The binder covers a surface made mostly of loops, with a few strand residues along one edge, on a right-handed beta helix domain-containing protein from the Bacteroidota/Chlorobiota group. Aromatic side chains lie among acidic and other polar groups there.

Target sequence: MTTLPKHNITTESATDLLKDGRPLTDIYIDGVLKIETSDTWDKEVVFENCIVEYFSGSVTQFDKPVRLINCHFKKCQFVFTYFLGGLTIDNCTFDNYLDFQAGGHNKTGNPVIITNNEFKDFVNFFDCWYENEVTIRNNKFHKGTNLLGKPHNIPVTFDKIAIIKDNIGQLDLDNEGEKK

The starting design, a 64-residue minibinder: MSKELRKRFKKKMRKHLEEKKEKMRKASKGENKEEVEKRIKKVLDILEERYEEVLEEELKEEEQ

The predicted pose of the binder on its target:
């Protein structure tokens, strides 16, 4: 059960923390937080026990880990987002369409771990390419995902055998859902 | 800002499509080259069309 954090901060302050590679912990952000860079973000991105209206890391290459732990996101987007340093999403709730399309590219030793989450809307993995370890386990996909499907006859690429188990919901839809 | 987003997206899209092409060629080593290239072109055309749609969606969000 998610409760509101005690500390409400501005999106400007949250951005400053991210630029310094500092974790966002026990924070409520009632606004739009976008990582805006031309190519590469070289700091860790950590959200712990946060409530966030909208976080976007789209069109960004993350050279360091991205970790989303015990958070609630109303909107979140990672279109064309490369997670070279790996990605951890654990014990989070996502209210709306979550787009990972054309992403992945995790490097050796930097796994993608998506565990114990609740996805209330469609999760889009169209044309993702995972170069190294992936574990997607114990998630609830309320409106399904195309993780194991063939949208446009193009499946997700896994260069290594992924661990995909104990998820609830349909994982093999052949479309990209409907983004609202 | 919209001009910069379009430029970044297109640069990343071109790199992504080239990498996909190279991966498909490696996975199809030993097959008829002409048939492989036709299949690759078909996939890349689908991806390019789809990602042009995605770019327009991203630009609309930026304007709001």
């Amino acid at each position: 059960m998610t409760t509101l954090p005690k500390h409400n901060i501005t999106t400007e302050s949250a951005t400053d923390l991210l630029k310094d590679g500092r974790p966002l912990t026990d924070i409520y952000i009632d606004g739009v937080l976008k990582i805006e860079t031309s190519d590469t973000w070289d700091k860790e991105v950590v959200f712990e026990n946060c409530i966030v209206e909208y976080f976007s890391g789209s069109v960004t290459q993350f050279d360091k880990p991205v970790r989303l732990i015990n958070c609630h996101f109303k909107k979140c987007q990672f279109v064309f987002t490369y997670f070279l340093g790996g990605l951890t999403i654990d014990n989070c709730t996502f209210d709306n369409y979550l787009d990972f399309q054309a992403g992945g590219h995790n490097k050796t030793g930097n796994p993608v771990i998506i565990t114990n989450n609740e996805f209330k809307d469609f999760v889009n993995f169209f044309d993702c390419w995972y170069e190294n370890e992936v574990t997607i386990r114990n998630n609830k996909f309320h409106k399904g995902t195309n993780l194991l499907g063939k949208p446009h006859n193009i499946p997700v690429t896994f260069d290594k055998i992924a661990i995909i188990k104990d998820n609830i919901g349909q994982l093999d839809l052949d479309n990209e859902g409907e983004k609202k | 800002m919209s001009k910069e987003l379009r430029k970044r997206f297109k640069k990343k899209m071109r790199k992504h499509l080239e990498e996909k092409k190279e991966k498909m060629r490696k996975a199809s080593k030993g097959e008829n080259k002409e048939e492989v290239e036709k299949r690759i072109k078909k996939v890349l055309d689908i991806l390019e069309e789809r990602y042009e749609e995605v770019l327009e969606e991203e630009l609309k969000e930026e304007e709001q």

Binder helix 1 runs from R8, near target V59, past target F80 to K23, which pairs with target D159. Helix 2 covers target I154, F126 and Q101, and both helices reach target D127. Every structure and effect described here comes from a computational prediction, not from measurement. Each variant is built on and compared with the best design so far, called the template.

## Variant 1: position 19

The replacement is E to D at position 19, where the helix 1 glutamate only grazes target Y82, H105 and W129. The result is predicted to bind more tightly than the template. D19 rests against target W129, perhaps because the shorter side chain fits better beside the ring, and binder E61 gains a salt bridge to target K75. This variant becomes the template.

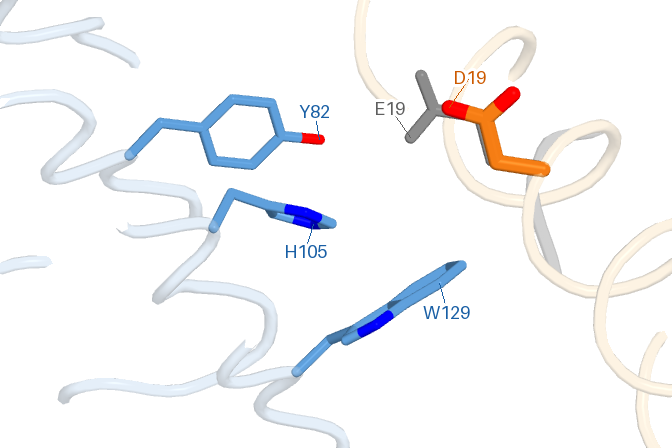
E to D at position 19, with the old side chain gray, the new one orange and target Y82, H105 and W129 blue. Here and below, any dashes link polar atoms that lie close in one sampled model; the discussion ignores those that don't recur across predictions.

## Variant 2: positions 8, 9 and 50

The replacements are R to V at position 8, F to Q at position 9 and R to V at position 50. R8 hydrogen-bonds to the backbone of target E36, S38 and V59 and pairs with D39; F9 touches target F80; R50 meets target F126 and E176. The predicted outcome is a large loss of affinity, and the template stands. The binder shifts, V8 keeps only packing contacts, Q9 moves to target V59, and V50 touches target F126 and H152. Lost polar anchoring may contribute, though no replacement is isolated.

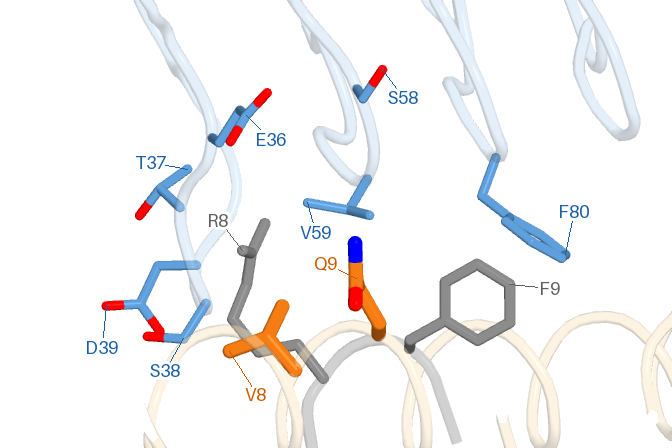
R to V at position 8 and F to Q at position 9, with target S38, D39, V59 and F80.

## Variant 3: positions 11, 51 and 62

This variant combines K to R at position 11, Y to F at position 51 and E to M at position 62. K11 and E62 hardly reach the target, whereas Y51 sits among target F80, A102 and F126 and hydrogen-bonds to D127. Following these replacements, the target is expected to be bound far worse, so they are dropped. F51 retains only target F80 and A102. With R11 and M62 still peripheral, the missing hydroxyl is the likeliest cause.

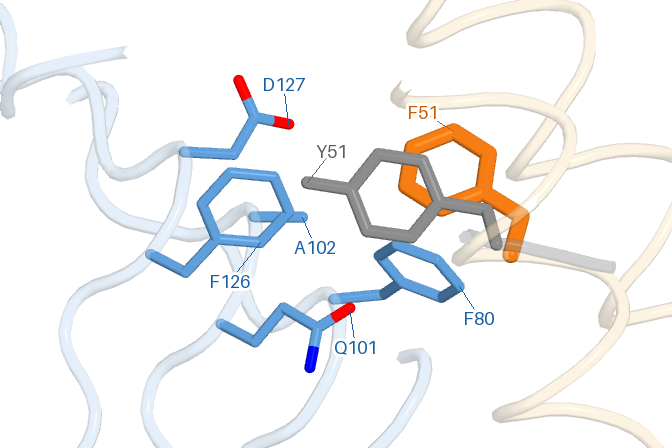
Y to F at position 51, with target F80, A102, F126 and D127.

## Variant 4: positions 5, 19 and 58

The replacements are L to F at position 5, D to E at position 19 and E to L at position 58. L5 touches target V59, D19 touches target W129, and E58 hydrogen-bonds to target Q77 near the like-charged E36. Computed affinity is roughly maintained, and the template stays. F5 keeps the same partner, E19 makes only glancing contacts, and L58 lies on target Q77 and V79. Opposing effects may cancel.

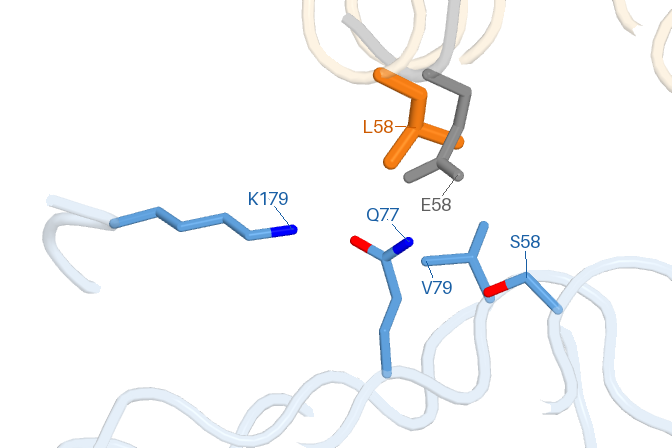
E to L at position 58, with target Q77, V79 and K179.

## Variant 5: position 50

R to V at position 50 alone removes an arginine that lies on target F126 and forms a salt bridge with E176. The replacement destabilizes the modelled complex and is not kept. V50 touches target F126 and H152, which in this template apparently fails to repay the lost charge pair.

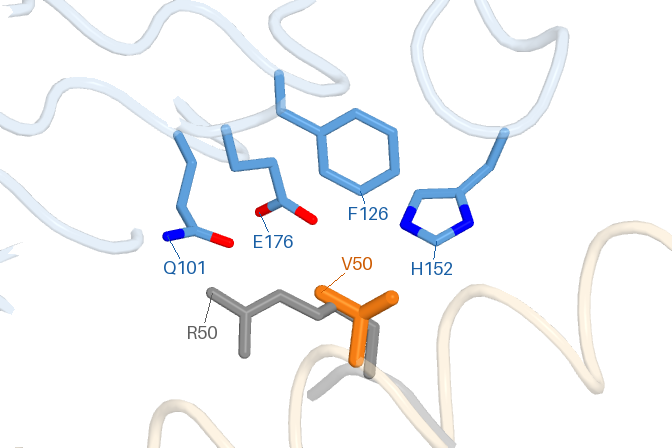
R to V at position 50, with target F126, H152 and E176.

## Variant 6: positions 9 and 50

F to Y at position 9, beside target F80, accompanies R to V at position 50, beside target F126 and E176. The resulting design is a looser predicted binder, and the template is retained. Y9 spreads over target V59, V79 and F80, but V50 again lacks the salt bridge. Binder Y51 and V54 also lose target F126 and Q101, respectively, suggesting that helix 2 sits less snugly.

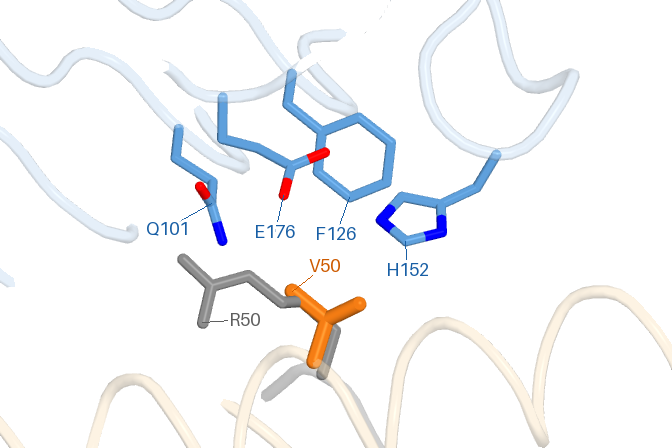
R to V at position 50, with target Q101, F126, H152 and E176.

## Variant 7: position 5

L to F at position 5 enlarges a side chain that touches target V59. The prediction is a loss of affinity, so leucine stays. F5 keeps that contact, and small shifts elsewhere do not clearly explain the loss. The result hints that L58 compensates for F5 in variant 4.

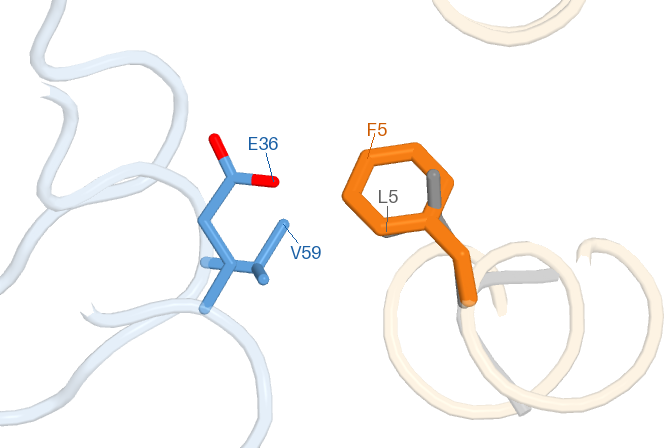
L to F at position 5, with target E36 and V59.

## Variant 8: positions 28, 51 and 54

The replacements are S to G at position 28, Y to H at position 51 and V to T at position 54. S28 has no lasting target contact, Y51 hydrogen-bonds to target D127, and V54 touches target Q101. With these changes, the target is expected to be bound better. H51 keeps the bond to target D127, both H51 and T54 hydrogen-bond to target Q101, and G28 stays off the interface. The richer polar network plausibly helps, although individual contributions are unresolved. All three enter the template.

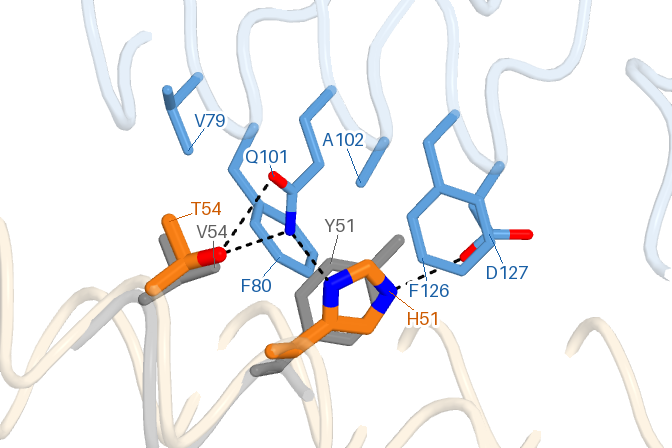
Y to H at position 51 and V to T at position 54, with target F80, Q101, F126 and D127.

## Variant 9: positions 12, 16 and 61

Here K to L at position 12 joins H to N at position 16 and E to W at position 61. K12 hydrogen-bonds to the backbone of target T60 and F80, H16 bonds to target D127, and E61 pairs with target K75. Predicted affinity decreases, leaving the template in place. L12 and W61 pack broadly, and N16 bonds to target Y82 instead. The added packing may not offset the lost polar links, which include that between binder R8 and target D39.

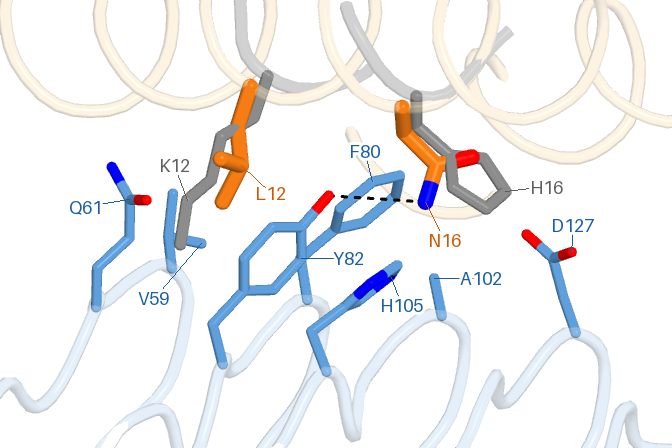
K to L at position 12 and H to N at position 16, with target V59, F80, Y82 and D127.

## Variant 10: positions 9 and 50

F to Y at position 9 and R to V at position 50 return, now where F9 touches target V59 and F80, and R50 meets target F126, H152 and E176. The pair stabilizes the modelled complex and is carried forward. Y9 rests on target F80, and V50 on target F126 and H152. These contacts do not explain the gain, but the contrast with variant 6 shows a dependence on background, probably on the nearby H51 and T54 of the binder.

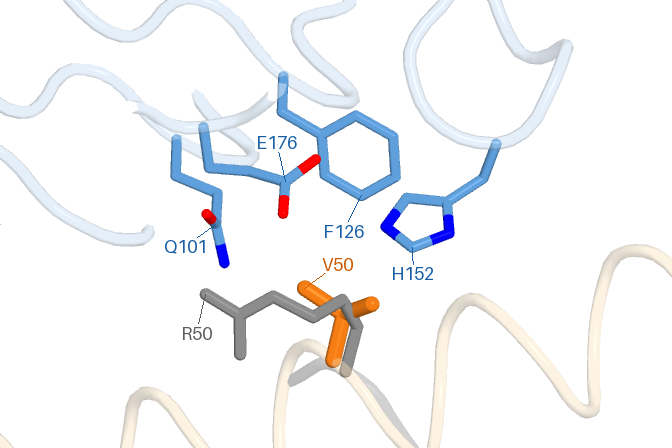
R to V at position 50, beside target Q101, F126, H152 and E176.

## Variant 11: positions 19, 23 and 46

The replacements are D to K at position 19, K to R at position 23 and I to E at position 46. D19 touches target W129, K23 meets target W129, T157 and D159, and I46 lies on target H152 and I154. This design is predicted to bind more loosely and is set aside. Most contacts persist, and E46 adds a hydrogen bond to target H152, but R23 loses target T157. A carboxylate against the nonpolar target I154 may also be costly.

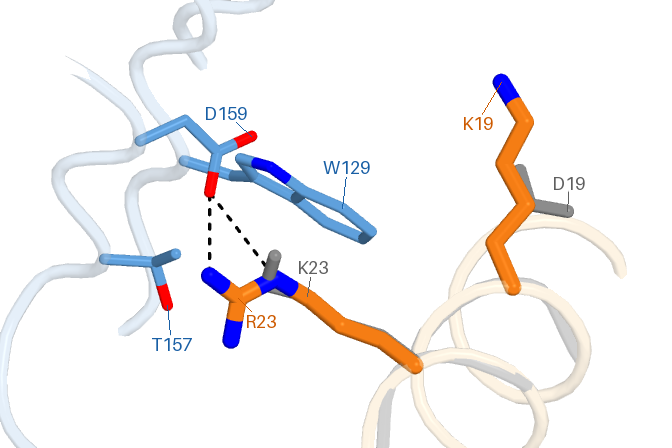
K to R at position 23 and D to K at position 19, with target W129, T157 and D159.

## Variant 12: position 12

K to I at position 12 removes the amine that bonds to the backbone of target T60 and F80. The predicted outcome is essentially no change in affinity, and the template keeps lysine. I12 preserves packing against target F80 and Y82, suggesting that nonpolar contact can suffice here.

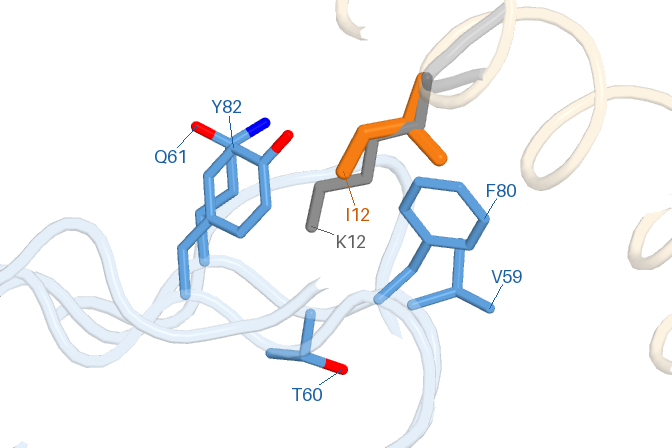
K to I at position 12, with target T60, F80 and Y82.

## Variant 13: positions 8, 50 and 61

This variant carries R to N at position 8, V to S at position 50 and E to I at position 61. R8 grips target backbone and D39, V50 touches target F126 and H152, and E61 pairs with target K75. Afterwards, the target is expected to be bound far worse, and the template stands. N8 merely packs, S50 trades aromatic contacts for a hydrogen bond to target E176, and I61 disengages. As in variant 2, losing R8 is a plausible but unisolated cause.

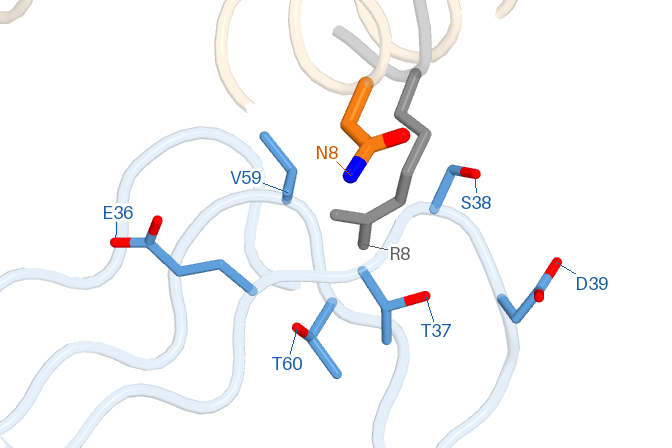
R to N at position 8, with target E36, S38, D39 and V59.

## Variant 14: position 5

L to I at position 5 alters a residue that now only brushes target V59. Computed affinity stays about level, and the replacement is not adopted. I5 touches target E36 instead, apparently exchanging one minor contact for another.

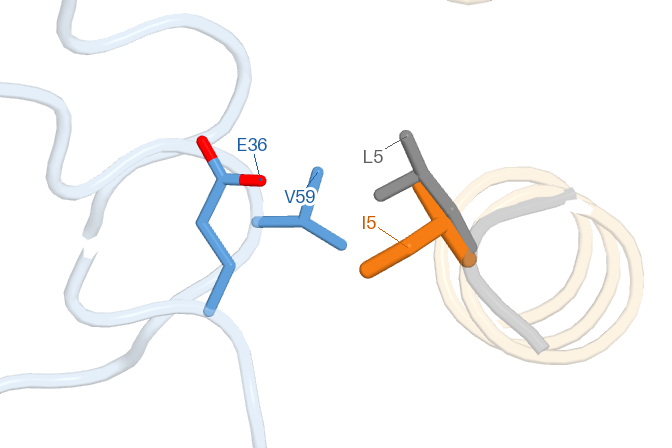
L to I at position 5, with target E36 and V59.

## Variant 15: positions 1, 12 and 58

The replacements are M to G at position 1, K to I at position 12 and E to M at position 58. M1 has no stable target contact, K12 meets target T60, F80 and Y82, and E58 pairs with target K179 close to the acidic D99. Together they stabilize the modelled complex, and all are kept. I12 lies on target F80 and Y82, M58 lies on target Q77 and V79, and binder K11 gains a salt bridge to target D39. Since I12 alone is neutral and G1 remains free, exchanging charge repulsion for packing at position 58 is a likely, though unproven, explanation.

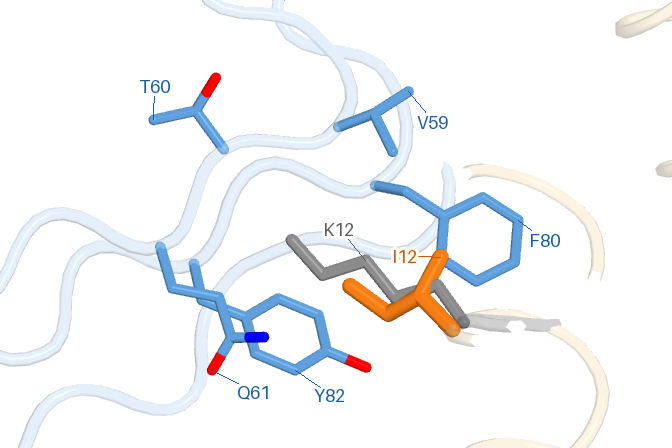
K to I at position 12, beside target V59, T60, F80 and Y82.

## What the predictions favor

Variant 15 is the best design overall, with far better predicted binding than the starting design.

Its sequence: GSKELRKRYKKIMRKHLEDKKEKMRKAGKGENKEEVEKRIKKVLDILEEVHEETLEEMLKEEEQ

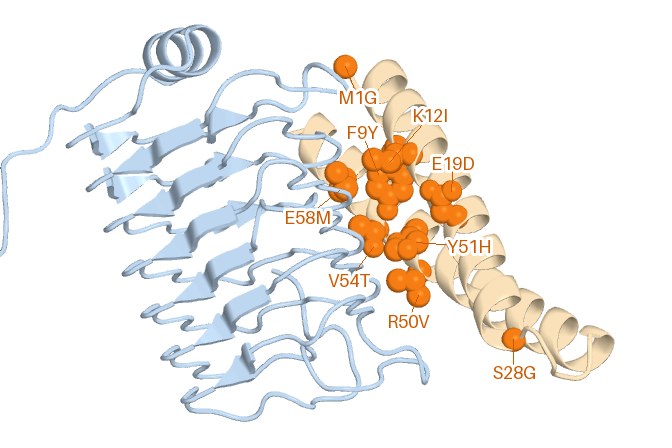
The final complex, with the target pale blue, the binder pale orange and side chains that differ from the start as orange spheres.

The predictions favor a polar center flanked by packing. Binder H16, K20 and H51 engage target D127, while H51 and T54 hydrogen-bond to target Q101. Around them, aromatic or aliphatic side chains at binder positions 9, 12 and 13 cover target F80, and aliphatic ones at 46, 47 and 50 cover target F126, H152 and I154. An uncharged chain at binder position 58 appears to suit target Q77 and V79. Toward the edges, binder R8 and K11 pair with target D39, K23 with target D159 and E61 with target K75, while a short aspartate at position 19 suits target W129.

The predictions disfavor phenylalanine at binder position 5, along with combinations that remove R8 or H16, strip hydrogen bonding from position 51 or put a charge at position 46. Binder Y9 and V50 are favored only once G28, H51 and T54 are present, so that pair is best judged together with its surroundings.